The starting design is a 63-residue minibinder that lays two helices, joined by a short loop, against an S-adenosyl-L-methionine hydroxide adenosyltransferase C-terminal domain-containing protein from Planctomycetota. Every structure and outcome here is computed, not measured in an assay.

Target sequence: MAHRIEGKVVSISDEGNLVTDIPNEQLMNAPAGEAVTVRCDEHVTHGIFGPDHSEPDFTLIALRGAAGTLELCIVGDSAKIMLGVRVGEKVTVDW

Starting design: QQNRRRRERRIRELYRAYLRRVEKVKEMYYRNRRRGRGLSPRVLYKMIRRLVRYFLEELREVQ

Co-folded model of the target and the binder:
């Protein structure tokens, strides 16, 4: 059973995260672990993490954002700067 | 003069930040390669080019 959710980057958070329009509610049925693939531009990451993750610095992660939508984050730096992605960039979540 | 020295310090700070980010991108490339999910060389170069562009934009605002 293949799943695909499509959205886009709609804003940049104060931390530099790419904030998407994909509601966290649409991710409720996503499997745990690395079976989920999140893509934005040429960048790919696996898994969706909560705010209490223990992922290392300079790791690209997909995050269930506090504002209620999926975010893309570089731990310890700005995803906007590191990835060079602009508002409007397409984002997909597959599993 | 003092304005020139302040501007030169800011430029050096921007360059050091740029170099640190380049090293982070290279570490992302090598770390993910060992896991079989690494960046391709093309993506690596594209990320570095974007960091260069960001640095040059910041530099223009200082000058």

On the binder's first helix, K24, E27, M28 and R31 surround the target's F58, while R21 and K24 form salt bridges with the target's D77. From the binder's loop, R37 reaches target residues E34 and H46. On the second helix, K46 and R50 pair with the target's acidic E42 and D41 respectively, M47 rests on the target's H43, and Y54 on its I81.

The first design is E27M+M47F. Beforehand, the binder's E27 lies against the target's F58, and M47 against the target's H43. In the prediction, the pair appears to impair binding severely, so the starting design remains the running best. The variant cannot be placed reliably on the target, leaving no new contacts to inspect and no way to divide the blame.

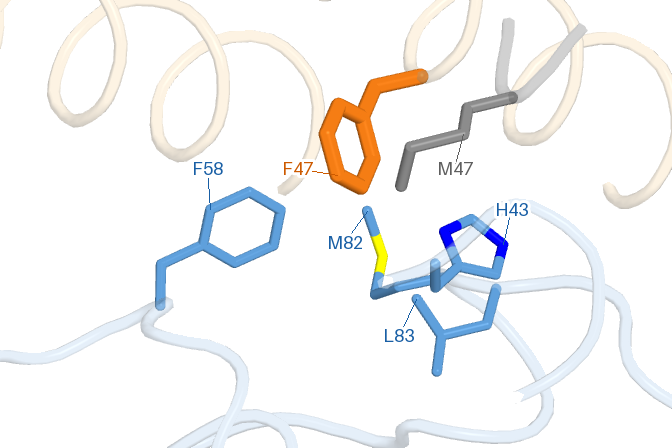
M47F near target residues H43, F58, M82 and L83, with the old side chain gray, the new one orange and the target's residues blue. Here and below, any dashes link polar atoms that lie close in one sampled model; the text goes by what most predictions agree on, which may be fewer bonds.

G38P+R50H changes a loop glycine with no lasting target contact and an arginine that pairs with the target's D41 and hydrogen-bonds to its G84 backbone. This is a large predicted gain for binding, and both mutations are carried forward. H50 stays against G84 but hydrogen-bonds to the backbone of the target's I81, and the binder's L51 now meets the target's M82. The shorter histidine may let the second helix settle onto this hydrophobic patch. P38 makes no steady contact but could stiffen the loop, so neither mutation can take sole credit.

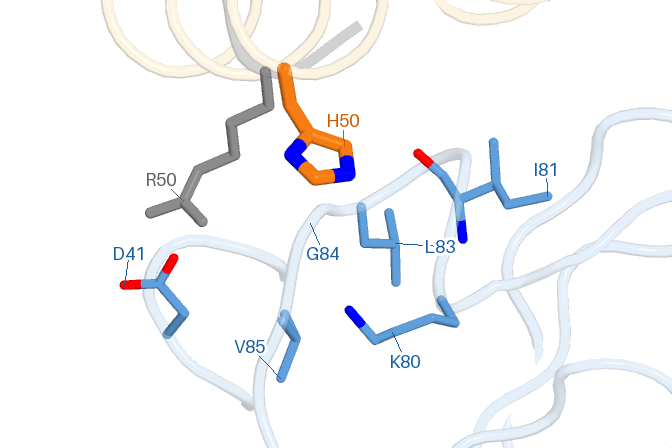
R50H with target residues D41, I81 and G84 and their neighbors.

V25M+M28L alters two hydrophobic residues of the first helix: V25 grazes the target's M82, and M28 lies on its F58 and I74. The computed call on binding is neutral, and the pair is not kept. M25 reaches both F58 and M82, while L28 holds only F58. Elsewhere, the binder's K24 gains the target's D57 and R21 loses I81 and M82, so the changes plausibly cancel.

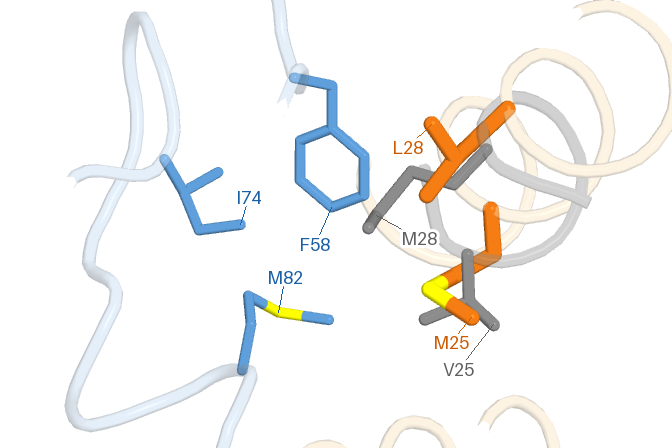
V25M and M28L beside the target's F58, I74 and M82.

K24W+V43R replaces a lysine that touches the target's F58 and M82 and pairs with its D77, along with a valine resting on the target's E42. As modelled, it appears to weaken binding greatly and is dropped. No dependable bound arrangement emerges. Tryptophan cannot keep the salt bridge, and either larger side chain might crowd the interface, however attractive an arginine beside E42 may look.

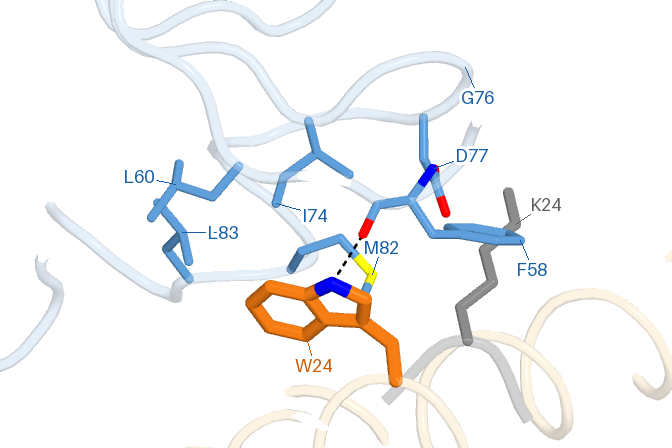
K24W among target residues including F58, I74, D77 and M82.

R37G+L39M falls in the binder's loop, where R37 pairs with the target's E34 and leans on its H46, and L39 has no regular partner. The design is predicted to be binding-neutral, and the running best stands. Neither G37 nor M39 holds on to the target. The arginine's contacts may be worth little here, or the methionine may offset their loss in a way the contacts do not reveal.

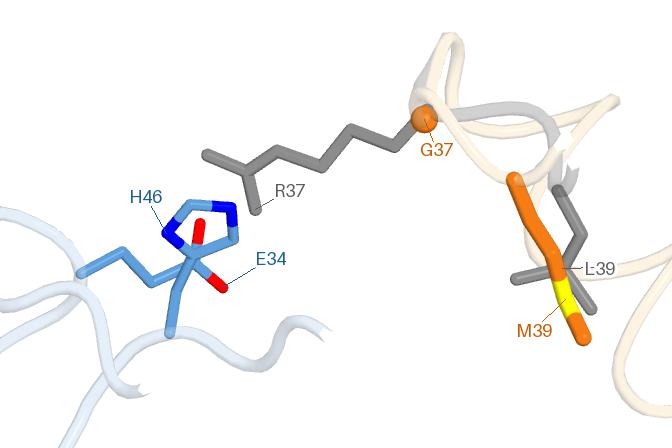
R37G and L39M with the target's E34 and H46.

H50L+L51W changes neighbors on the second helix. H50 hydrogen-bonds to the target's I81 backbone and touches its G84, while L51 sits on I81 and M82. The predicted effect on binding is strongly unfavorable, and the pair is set aside. The binder no longer finds a convincing position. Leucine cannot supply a side-chain hydrogen bond, and tryptophan may be too bulky for the space L51 fills, so either could be responsible.

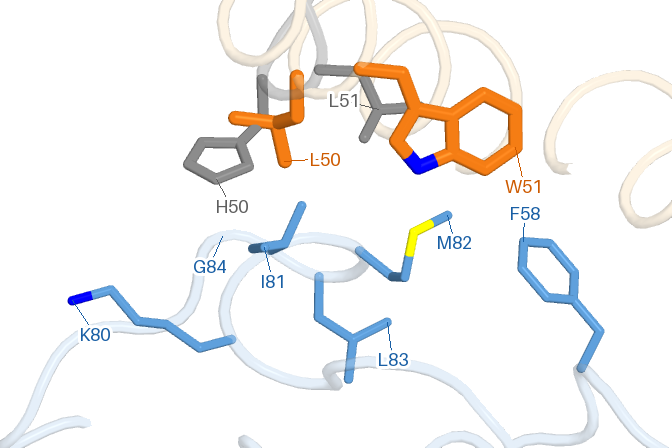
H50L and L51W near the target's F58 and its K80 to G84 stretch.

R4P+R5A removes two arginines near the binder's N-terminus, neither in steady contact with the target. It appears to have no effect on predicted binding and is not adopted. The new residues also stay clear of the interface. Proline usually disturbs a helix, but this close to the chain's end any fraying probably stops short of the binding face.

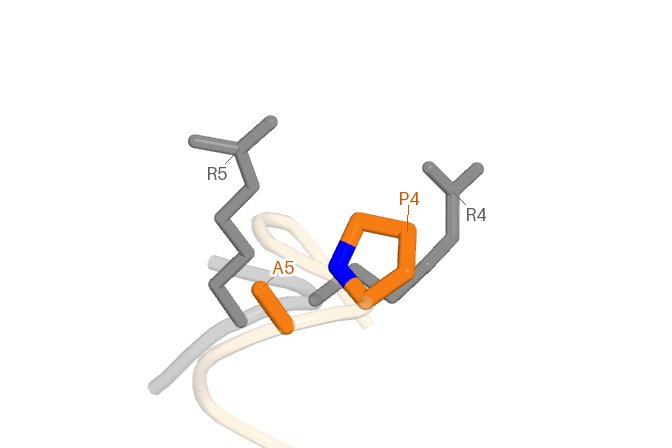
R4P and R5A, with no target residue near enough to draw.

N3S+R37G combines a change at N3, which has no stable target contact, with removal of the loop arginine that engages the target's E34 and H46. This is a predicted loss for binding, so the running best is unchanged. Neither new residue engages the target, and the binder's R31 loses its hydrogen bond to the target's T59. Losing R37 seems the likelier cause, although the same mutation is tolerated alongside L39M, so any cost would depend on context.

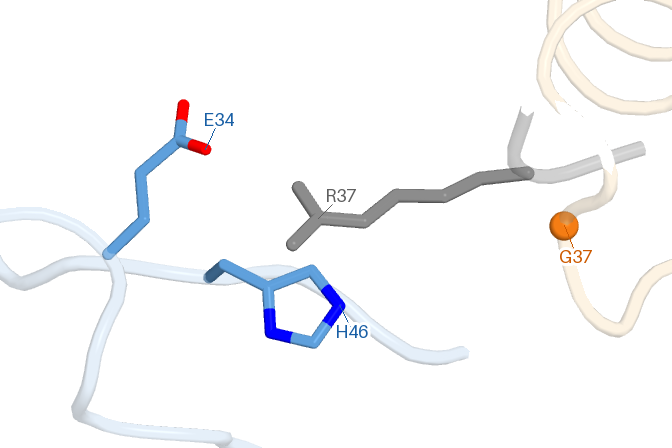
R37G opposite the target's E34 and H46.

R20F+V52K changes one residue on each helix, neither of which touches the target consistently. The computed call on binding is favorable, and this becomes the running best, on top of G38P+R50H. F20 now lies against the target's F58, while K52 has no steady partner. The gain comes even though the binder's K24 loses its salt bridge to the target's D77 and M28 leaves the target's I74. Aromatic packing on F58 is a plausible reason, though R20F is not tested alone.

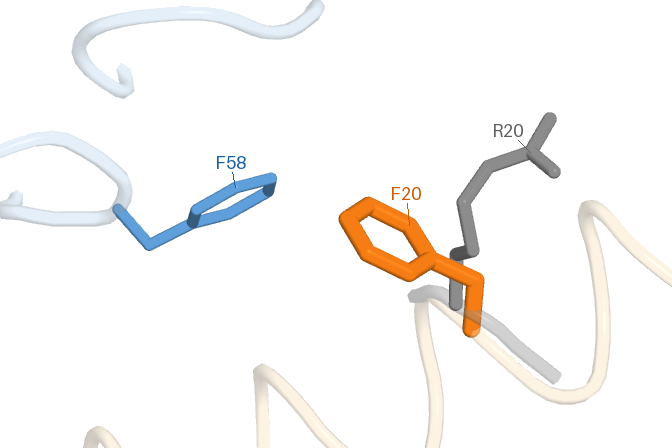
R20F next to the target's F58.

R37Y+R42H replaces two salt-bridging arginines: R37 pairs with the target's E34 and also hydrogen-bonds to its H46, and the binder's R42 pairs with the target's E42. Modelled binding appears unchanged, and both arginines stay. Y37 hydrogen-bonds to E34 and lies against E34 and H46, while H42 hydrogen-bonds to E42. Polar rings that keep the same partners can apparently stand in for these charges.

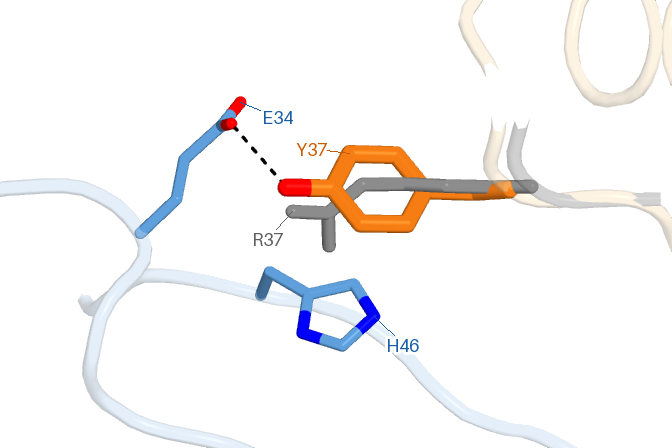
R37Y with the target's E34 and H46.

In K24R+R37L, the outgoing lysine touches only the target's F58, and the outgoing arginine holds the target's E34 and H46. The pair is a heavy loss for predicted binding and is discarded. R24 still rests on F58 and L37 on H46, but the loop's salt bridge and hydrogen bond are gone. Leucine may suit that polar site poorly, or arginine may fit badly at position 24. Since designs with glycine at 37 suffer less, the missing bonds alone seem insufficient to explain the drop.

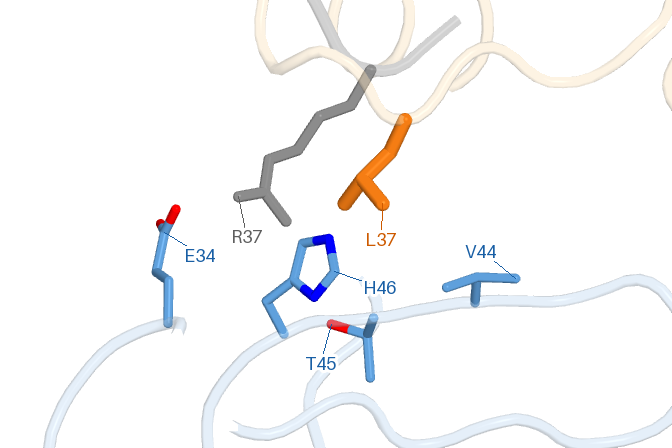
R37L near target residues E34, V44, T45 and H46.

R7K+R9A alters two arginines early in the first helix, both without lasting target contacts. The computed verdict on binding is neutral, and the pair is not carried forward. K7 and A9 make no steady contacts either, which suggests that this end of the helix contributes little to recognition.

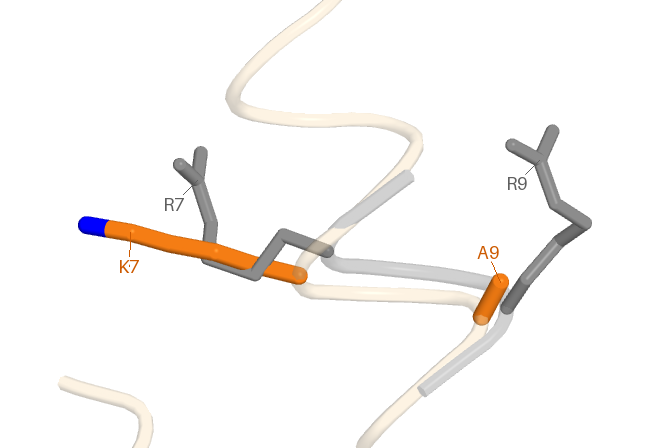
R7K and R9A, with no target residue in drawing range.

V25A+N32S shrinks two residues of the first helix: V25 only brushes the target's M82, and N32 has no regular target partner. It appears to damage predicted binding badly and is dropped. No reliable complex emerges, which those sparse contacts do not explain. The valine may support packing between the binder's helices, or the asparagine may help shape the approach to the loop.

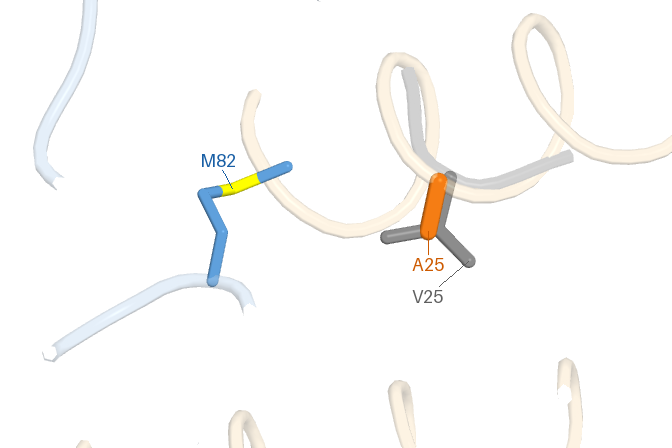
V25A beside the target's M82, with the variant laid onto the earlier design's pose.

K24M+R37L puts methionine in place of the lysine on the target's F58, with leucine replacing the arginine at the target's E34 and H46. This is a large predicted loss for binding, and the running best holds. M24 keeps F58 and L37 keeps H46, but the binder shifts on the target. The leucine shared with K24R+R37L is a natural suspect, yet both designs also remove K24, as does K24W+V43R, so the lysine could matter just as much.

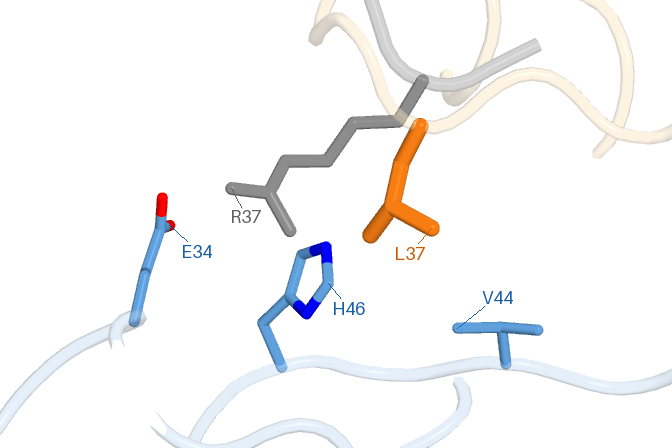
R37L beside the target's E34, V44 and H46.

F20Y+P41E adds a hydroxyl to the ring lying on the target's F58 and replaces a second-helix proline that has no steady target contact. The predicted call on binding is neutral, and neither mutation is kept. Y20 still lies on F58, and E41 finds no lasting partner. Either aromatic ring seems able to serve at position 20.

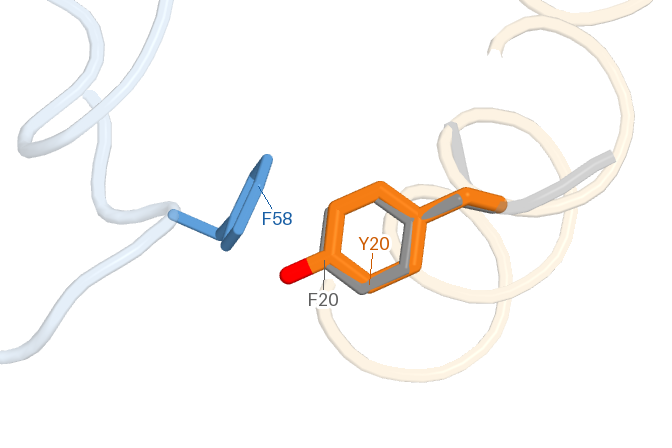
F20Y against the target's F58.

R31Y+M47F changes an arginine that hydrogen-bonds to the target's T59 and to the backbone of its D57 and F58, plus the methionine on the target's H43. It appears to impair modelled binding and is not adopted. Y31 merely rests on the target's P56. F47 keeps H43 and adds the target's M82 and L83, while the binder's H50 gains L83 and L51 loses I81. The extra packing probably cannot repay the lost hydrogen bonds, although M47F, also present in E27M+M47F, may carry its own cost.

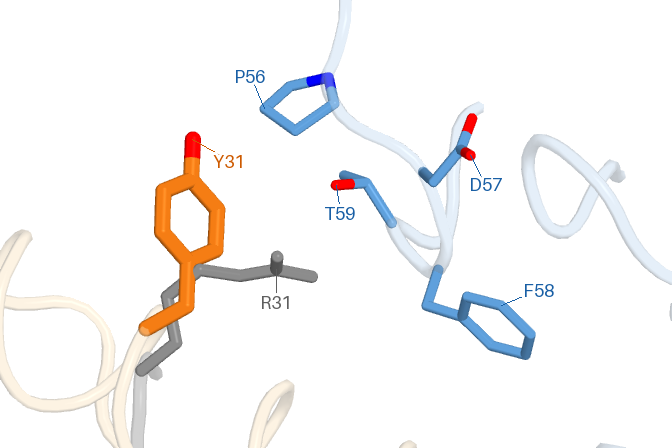
R31Y with target residues P56, D57, F58 and T59.

R21M+M28R swaps residue types along the first helix. R21 pairs with the target's D77 and lies across its I81 and M82, while M28 touches its F58. The swap is a steep loss for computed binding and is discarded. Its placement is too uncertain to assign contacts. Removing a salt bridge and putting a charge into a hydrophobic contact could each contribute.

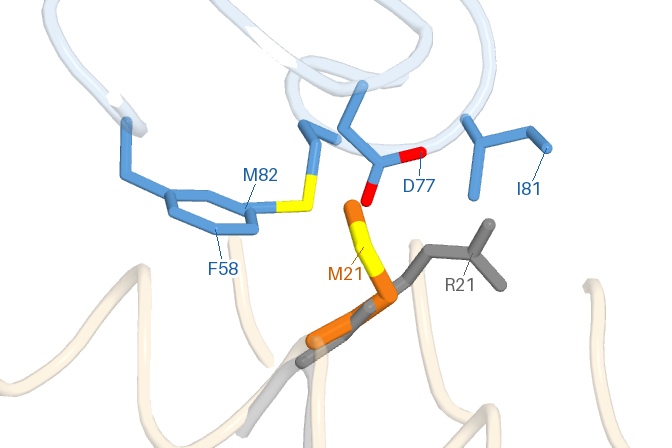
R21M near the target's F58, D77, I81 and M82, with the variant laid onto the earlier design's pose.

F20H+R21P replaces the ring on the target's F58 and the adjacent arginine that engages its D77, I81 and M82. The predicted call on binding is strongly unfavorable, and the running best stands. The variant has no trustworthy bound position. Proline removes the salt bridge and probably distorts the helix at the binding face, while the more polar histidine may pack less well on F58.

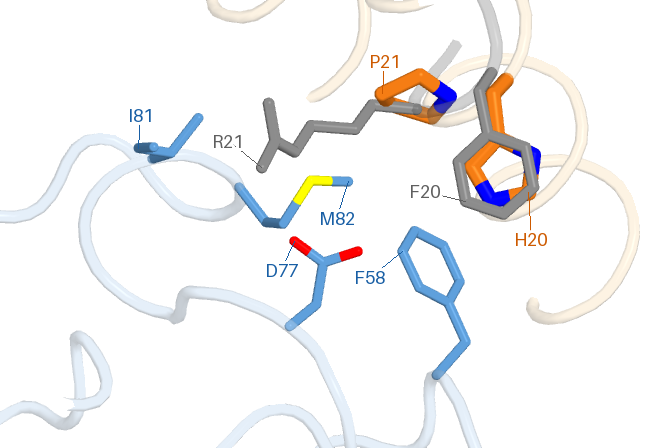
R21P and F20H near target residues F58, D77, I81 and M82.

The best design overall carries G38P+R50H and R20F+V52K. It is predicted to bind far better than the starting design, with a confidently modelled interface.

Final design: QQNRRRRERRIRELYRAYLFRVEKVKEMYYRNRRRGRPLSPRVLYKMIRHLKRYFLEELREVQ

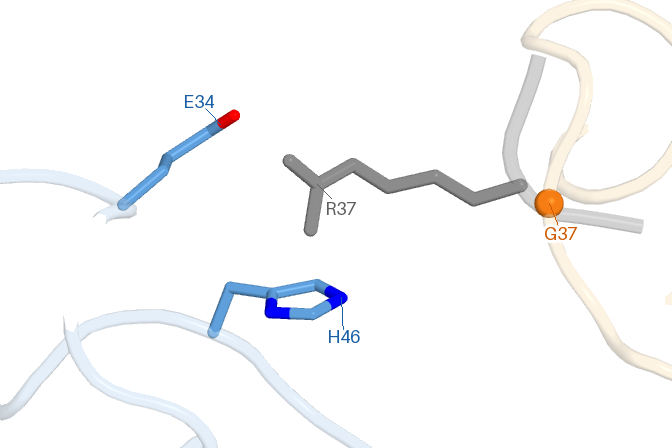

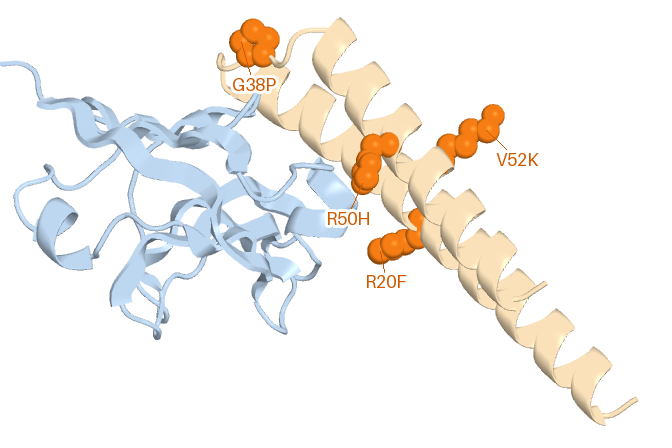